# Side-chain replacements in a minibinder against a Paenibacillus DUF7716 protein

The target is a DUF7716 domain-containing protein from Paenibacillus, possibly a single domain of it: MNPHQQHIVDLHEKGELQHAQFDHFVELLPVMNKIENQWLYLNVKKWEQNPLATPIYYFNEDWLNELEYQGGTITNAREDIFPDWVDDHAIQTWLELATFEDIIDILSNTGQTPTPEMMVIAINYYYEYDAFLEYDDVVARMDNH

The starting design is a 70-residue minibinder: GKEELREILAELKATFNELVKIKKELKKLKAENSGDSELSAEIQEMIYRVIYAGAAVMPEIKKVREALAQ

Here is the predicted structure of the unmutated complex.
């Protein structure tokens, strides 16, 4: 874990983690089993273009509800809320952190380590179909392209 | 209406969150029993069943979210 990731985990352990931002989905991997399940937000169009360049936002739900009561949030057409200080107003709920972890757990269930490219395939499949891919499923899809 | 859909969404989220808690407890139990390979394998199978149960809830969550977006 880098210092940013360690700081997020430390805040969680003190009961002080209100919000966090990750540069991209790979930064979540060392953290995902160490912090509370919350919705992850991202810009889906940016994700589709370049997952490794798409920031991911994490907000504690109780903290976010209090921020909404104080008038500090944006509400989108999906009824998602997020802080008004987020620069990208096109972000939306994407996956719960626990679901993200499950996708990676199933993809890795043979003990083989998936690449980021394989993870993106499994994540996108889950997002569209509500179904998991295992390691060999992803390998087969890559060979057919 | 939308109020009823928000209530349904809250209930579905609560169900999913309980499955997440159970998974975390099973992972802890697996770690505590790592020296017993048969029990550890049985616990891992339970973990997978809980993961797939959570996936059964997600289509309903997505339906409600889509309805709220209209």
């Amino acid at each position: 874990m880098n210092p940013h990731q360690q700081h997020i985990v430390d805040l969680h352990e003190k009961g002080e983690l209100q919000h966090a931002q990750f540069d991209h989905f790979v930064e979540l991997l060392p953290v995902m089993n160490k912090i509370e399940n919350q919705w992850l937000y991202l810009n889906v169009k940016k994700w589709e273009q370049n997952p490794l360049a798409t920031p991911i936002y994490y907000f504690n739900e109780d903290w976010l509800n209090e921020l909404e009561y104080q008038g500090g949030t944006i509400t989108n057409a999906r009824e998602d809320i997020f802080p008004d200080w987020v620069d990208d107003h096109a972000i939306q709920t994407w996956l719960e952190l626990a679901t993200f972890e499950d996708i990676i757990d199933i993809l890795s269930n043979t003990g083989q380590t998936p690449t980021p490219e394989m993870m993106v395939i499994a994540i996108n499949y889950y997002y569209e179909y509500d179904a998991f891919l295992e390691y060999d499923d992803v390998v087969a899809r890559m060979d057919n392209h | 209406g939308k109020e009823e859909l928000r209530e349904i969404l809250a209930e579905l989220k609560a169900t999913f969150n309980e499955l997440v808690k159970i998974k975390k407890e099973l992972k802890k139990l697996k770690a505590e029993n790592s020296g017993d390979s048969e029990l550890s394998a049985e616990i891992q199978e339970m973990i997978y069943r809980v993961i797939y149960a959570g996936a059964a809830v997600m289509p309903e969550i997505k339906k409600v979210r889509e309805a709220l977006a209209q």

The site combines acidic and hydrophobic surfaces. The binder's first helix offers positive charges to target Glu79, Glu101, Asp102 and Asp105, and rests against target Glu96 and Ala98. Its second helix covers target Ile106 and Phe132, continuing past Asp130 to Trp39.

All structures and binding effects described here are inferred by computation, not observed in experiments. Each round compares one replacement with the working design, the best variant so far.

## 1. p.Ile51Tyr

With p.Ile51Tyr, the variant scores far below the starting design. Binder Ile51, on the second helix, fits against target Asp102, Ile106 and Phe132. The tyrosine variant cannot be placed reliably on the target, so its contacts are unknown. A plausible inference is that the large ring does not fit the space isoleucine occupies.

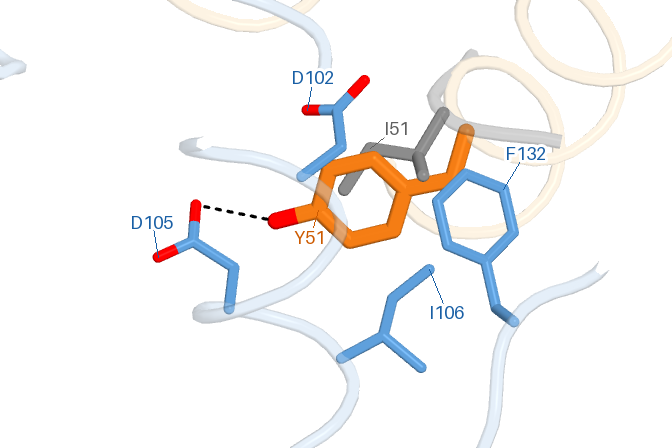
Binder replacement p.Ile51Tyr is shown with the old side chain gray, the new one orange, and target Asp102, Asp105, Ile106 and Phe132 blue. Each close-up shows one of several predicted models, with close polar atoms joined by dashes; the discussion ignores those that don't recur across predictions.

## 2. p.Leu68Phe

The replacement p.Leu68Phe leaves predicted binding about the same. Near the end of the second helix, binder Leu68 only grazes target Ala77, Arg78 and Glu79, and phenylalanine just brushes Glu79. This largely polar edge seems to offer little to either hydrophobic side chain. Leucine stays.

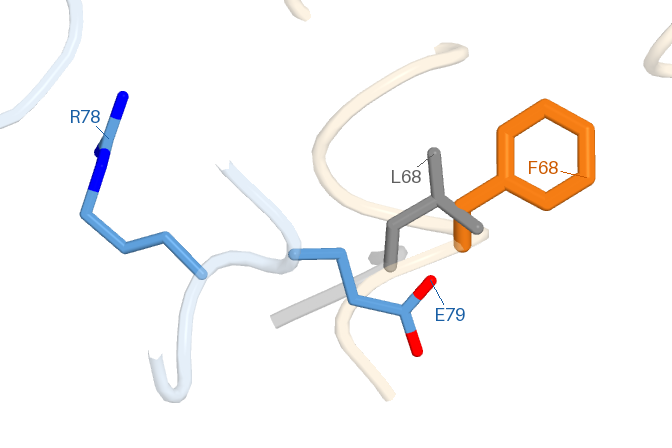
The close-up shows p.Leu68Phe with target Arg78 and Glu79.

## 3. p.Lys23Thr

The p.Lys23Thr variant scores about level with the working design and is not kept. Binder Lys23, on the first helix, forms a salt bridge with target Asp102, whereas threonine makes no lasting contact. The hydrogen bond from binder Asn17 to target Asn37 also disappears. These polar links appear dispensable here, perhaps because water can satisfy the same groups.

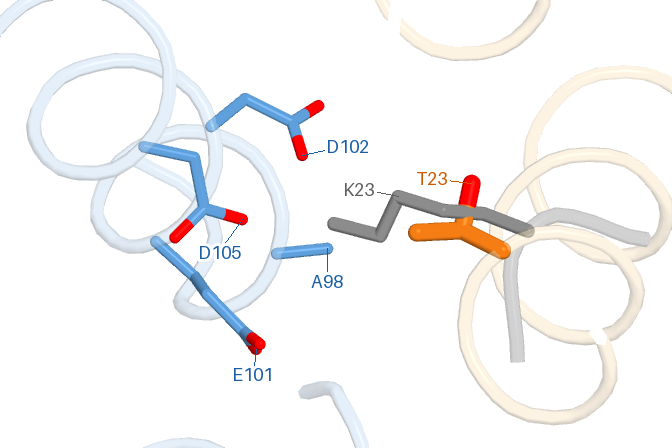
Target Ala98, Glu101, Asp102 and Asp105 are drawn around p.Lys23Thr.

## 4. p.Tyr52Arg

Making p.Tyr52Arg gives a poorer predicted binder. Binder Tyr52 lays its ring against target Ile106 and Phe132, while arginine gives up both contacts for a salt bridge with target Glu134. The charge pair apparently does not repay the loss of hydrophobic packing, so tyrosine remains.

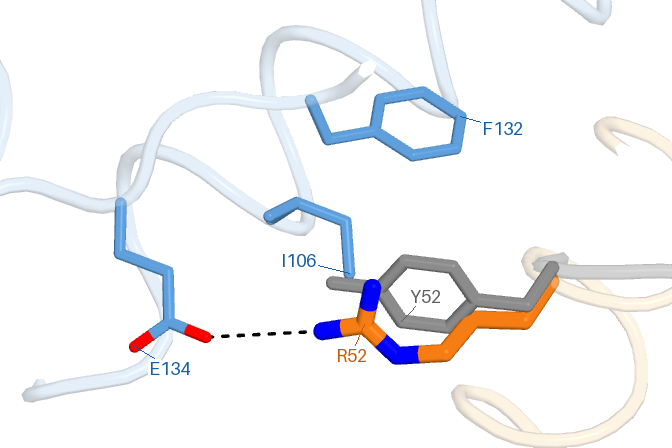
The view shows p.Tyr52Arg beside target Ile106, Phe132 and Glu134.

## 5. p.Lys23Tyr

The variant carrying p.Lys23Tyr scores far below the working design. Binder Lys23 pairs with target Asp102, but with tyrosine no dependable arrangement of the complex emerges. Losing the charge is unlikely to be the whole reason, since threonine is tolerated in round 3. More probably, a bulky, rigid ring is hard to accommodate against this acidic helix.

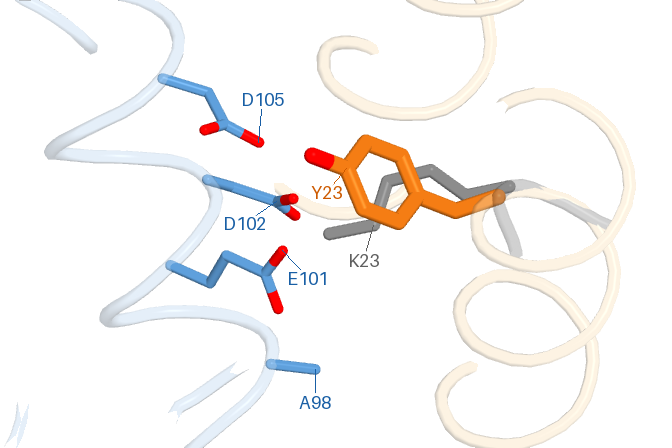
The p.Lys23Tyr variant is laid onto the earlier design's pose, with target Ala98, Glu101, Asp102 and Asp105.

## 6. p.Ala55Arg

After p.Ala55Arg, the design is neither a better nor a poorer predicted binder. Binder Ala55 touches target Phe132, and arginine does the same without gaining a salt bridge. Its flexible hydrocarbon stem may stand in for alanine's methyl group while the charged tip adds little. Alanine is retained.

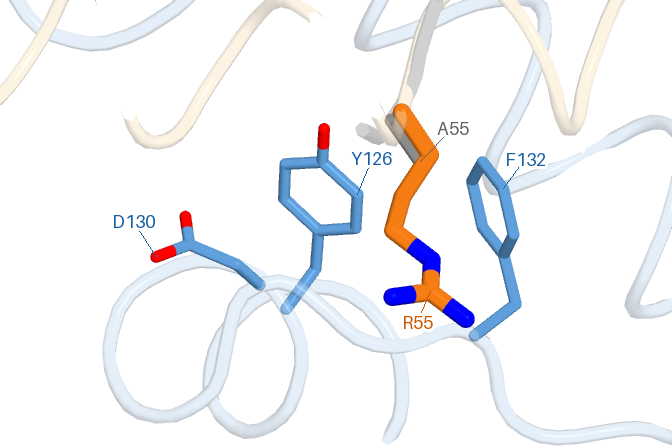
Target Tyr126, Asp130 and Phe132 accompany p.Ala55Arg.

## 7. p.Lys13Glu

The replacement p.Lys13Glu yields a far better predicted binder, which becomes the working design. Binder Lys13, on the first helix, only skims target Trp39, and glutamate holds no consistent contact in this round's model. The contacts therefore do not explain the gain. Reversing the charge might alter how the binder's helices settle, but that is conjecture.

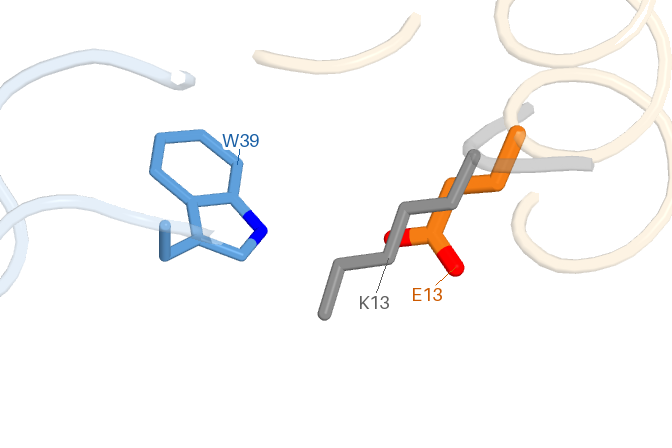
The close-up shows p.Lys13Glu with target Trp39.

## 8. p.Lys62Arg

With p.Lys62Arg, the variant scores below the working design. Binder Lys62 lies against target Asp130, forms a salt bridge with it, and donates a hydrogen bond to the backbone of target Tyr127. Arginine preserves only the salt bridge. Charge alone thus seems insufficient: lysine's compact ammonium group may suit a geometry that the broad guanidinium group cannot match.

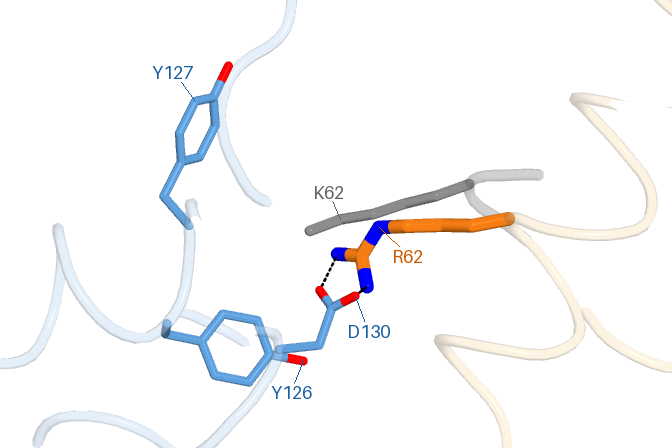
Target Tyr126, Tyr127 and Asp130 are shown with p.Lys62Arg.

## 9. p.Phe16Leu

A far poorer predicted binder results from p.Phe16Leu. Binder Phe16 reaches from the first helix to rest on target Glu96 and Ala98. Leucine maintains no target contact, and the salt bridge between binder Arg65 and target Asp80 is lost as well. Both side chains are hydrophobic, so the ring's reach and flat face are probably what matter.

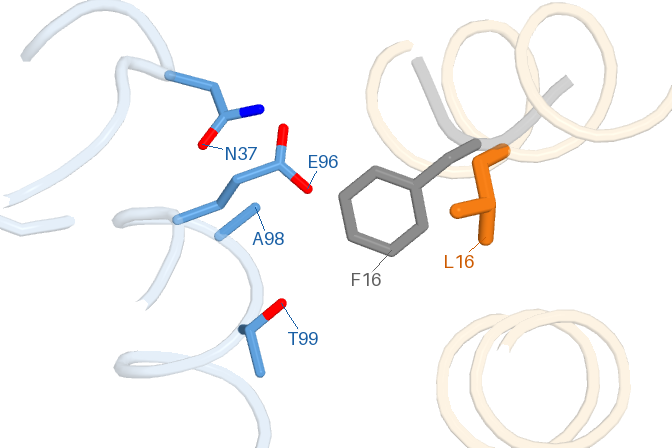
The view places p.Phe16Leu among target Asn37, Glu96, Ala98 and Thr99.

## 10. p.Ile51Asp

The p.Ile51Asp variant scores far below the working design. Isoleucine's packing with target Asp102, Ile106 and Phe132 gives way to a complex too uncertain to interpret. Aspartate would put a negative charge beside two hydrophobic residues and another carboxylate. The likely costs are charge repulsion and the removal of water from a charged group.

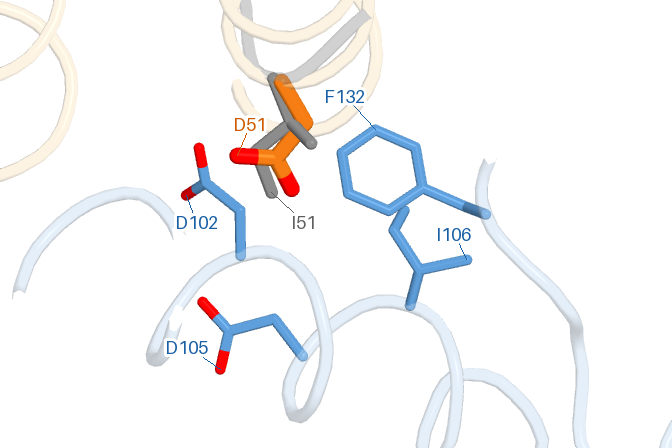
The p.Ile51Asp variant is overlaid on the earlier design's pose, with target Asp102, Asp105, Ile106 and Phe132.

## 11. p.Pro59Val

Predicted binding is essentially unchanged by p.Pro59Val, which is not adopted. Proline and valine both sit against target Asp130 from within the second helix. Elsewhere, binder Lys62 loses its hydrogen bond to target Tyr127, and binder Arg65 its salt bridge to target Asp80. Removing a proline could ease helical strain, but these losses may cancel the benefit.

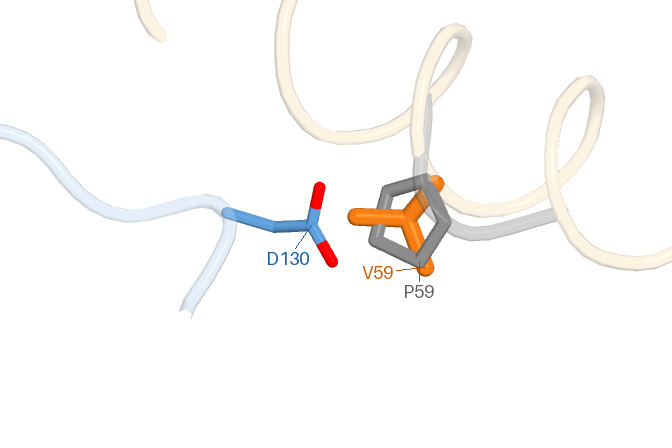
Target Asp130 is drawn beside p.Pro59Val.

## 12. p.Ile51Val

The replacement p.Ile51Val scores roughly even with the working design. Valine, one carbon smaller, still meets target Asp102 and Phe132 but no longer reaches Ile106. Taken with rounds 1 and 10, this suggests that the position needs a compact, nonpolar side chain and can spare a little length. Isoleucine stays.

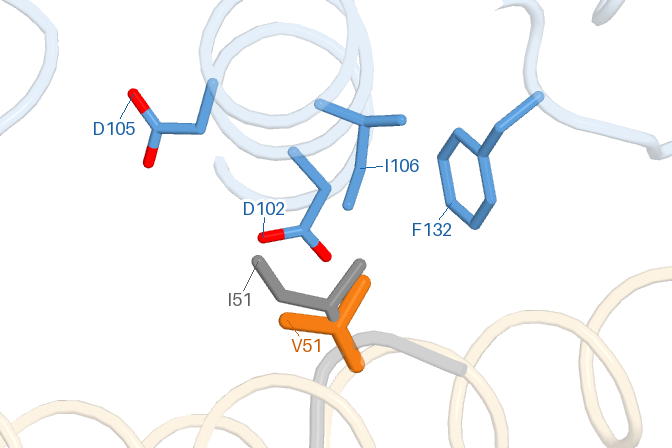
The close-up shows p.Ile51Val with target Asp102, Asp105, Ile106 and Phe132.

## 13. p.Lys24Leu

Introducing p.Lys24Leu makes a poorer predicted binder. Binder Lys24 has only glancing contact with target Ile35, Glu36 and Asn37, and leucine has no persistent partner. Neighbouring binder Lys23 also loses a salt bridge to target Glu101 that it makes in the working design. The penalty may be indirect, or may reflect less positive charge near an acidic surface.

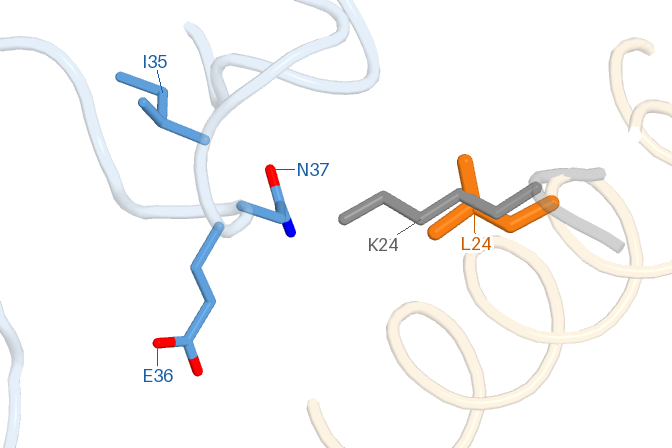
Target Ile35, Glu36 and Asn37 appear alongside p.Lys24Leu.

## 14. p.Arg65Met

With p.Arg65Met, the variant scores above the working design and takes its place. Binder Arg65 leans on target Trp39 and pairs with target Asp80, while methionine keeps only the tryptophan contact. A flexible, nonpolar chain may suit the indole ring well enough to outweigh the lost salt bridge. It also removes a positive charge that sits near target Arg78 in the starting model.

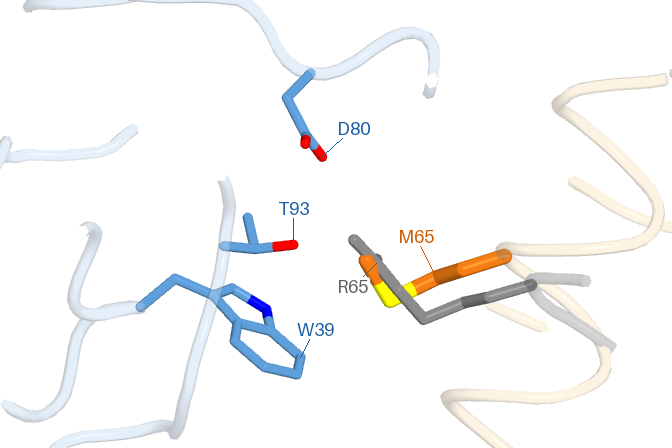
The view shows p.Arg65Met with target Trp39, Asp80 and Thr93.

## 15. p.Pro59Ala

The p.Pro59Ala variant is a better predicted binder and is carried forward. Alanine touches target Asp130 just as proline does, so the explanation may lie within the binder. Proline lacks the backbone hydrogen needed for helical hydrogen bonding, whereas alanine strongly favors a helix. Beta-branched valine suits helices less well, which fits round 11, although that comparison is made with Arg65 still present.

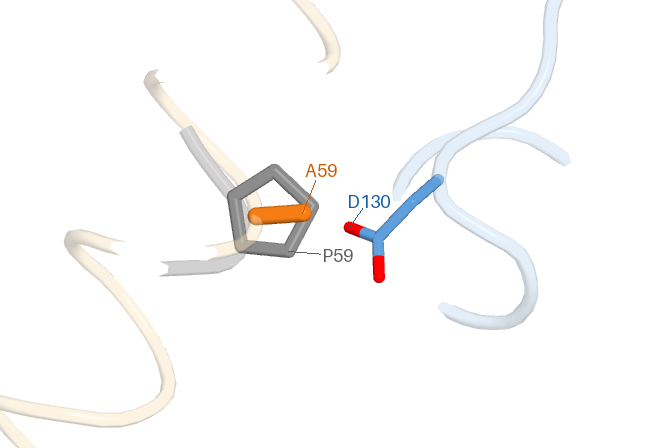
Target Asp130 is shown next to p.Pro59Ala.

## 16. p.Lys62Ala

The replacement p.Lys62Ala scores below the working design. Alanine loses the packing and salt bridge that binder Lys62 makes with target Asp130, along with the hydrogen bond to the backbone of target Tyr127. Since arginine also falls short, lysine's particular combination of reach, charge and shape appears to count.

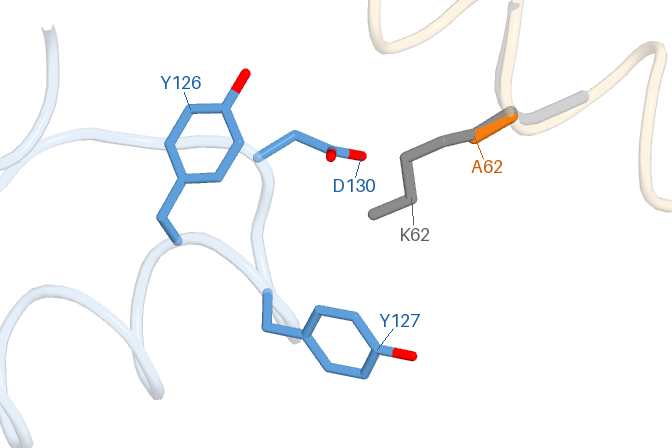
The close-up shows p.Lys62Ala with target Tyr126, Tyr127 and Asp130.

## 17. p.Glu66Ala

The design scores about the same with p.Glu66Ala. Neither glutamate nor alanine engages the target consistently from this position, late in the binder's second helix. The side chain seems to matter little to the interface, and glutamate is left in place.

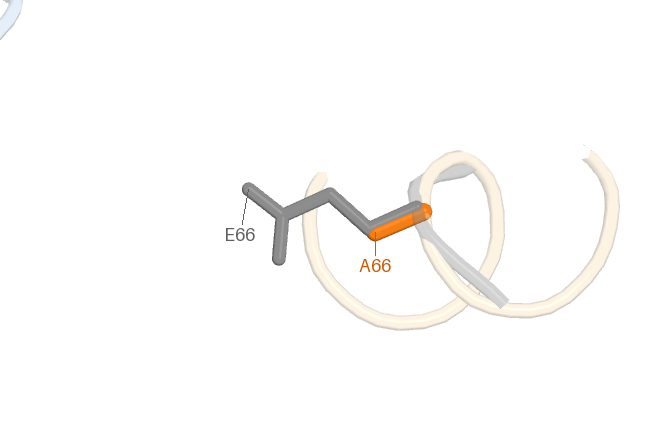
The replacement p.Glu66Ala is shown with no target residue near enough to draw.

## 18. p.Met65Phe

Making p.Met65Phe produces a poorer predicted binder, so methionine remains. Both side chains rest on target Trp39, but with phenylalanine, binder Lys62 loses its hydrogen bond to the backbone of target Tyr127. The rigid ring may shift this end of the helix where methionine can adapt. The lost bond is probably only part of the explanation, as it also disappears in round 11 without a net penalty.

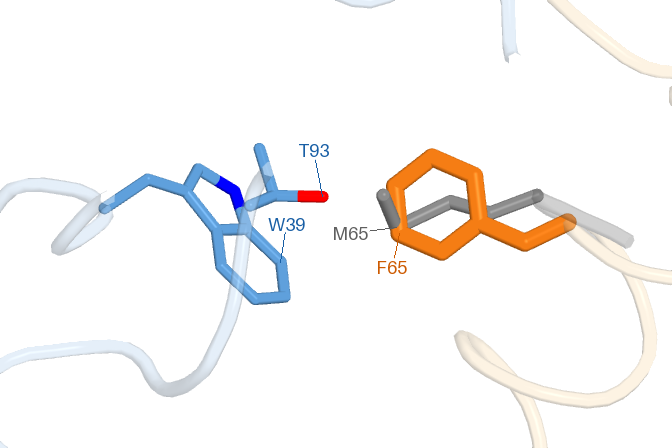
Target Trp39 and Thr93 are drawn with p.Met65Phe.

## The final design and what the target wants

The best design overall carries p.Lys13Glu, p.Pro59Ala and p.Arg65Met, and is a far better predicted binder than the start: GKEELREILAELEATFNELVKIKKELKKLKAENSGDSELSAEIQEMIYRVIYAGAAVMAEIKKVMEALAQ

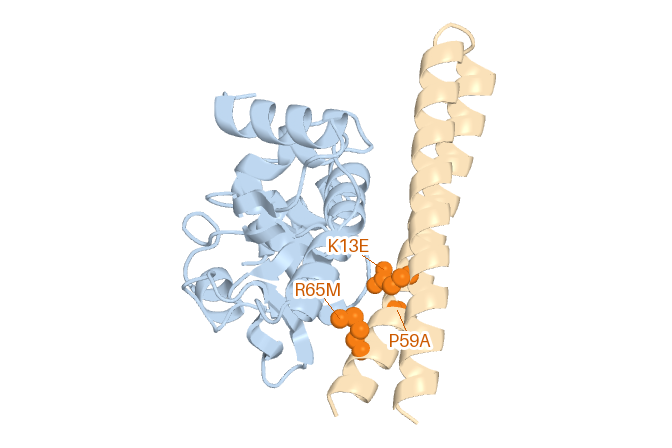
The whole final complex is shown with the target pale blue, the binder pale orange, and side chains that differ from the start as orange spheres.

The final interface is modelled with confidence, and the predictions favor well-fitted hydrophobic packing. Binder position 51 needs a compact aliphatic side chain, isoleucine or valine, against target Asp102 and Phe132. Aromatic rings are preferred at binder Phe16, over target Glu96 and Ala98, and at binder Tyr52, over target Ile106 and Phe132. Further along the second helix, the favored residues are helix-forming alanine at 59, lysine at 62 for target Asp130 and the Tyr127 backbone, and flexible methionine at 65 for target Trp39.

On the first helix, binder Lys2, Arg6, Lys23 and Lys27 pair with target carboxylates, though only Lys23 is tested and it tolerates threonine. Lysine is preferred to leucine at 24. At 13, the predictions strongly favor glutamate over lysine despite the acidic site. In the final model binder Glu13 hydrogen-bonds to target Trp39 but also lies near the like-charged target Glu96. That bond is not steady when the replacement is first made, so the cause of the gain remains uncertain.

The predictions argue against tyrosine at binder positions 23 and 51, aspartate at 51, leucine at 16, phenylalanine at 65, and arginine or alanine at 62. They also disfavor trading the hydrophobic packing at 52 for a salt bridge.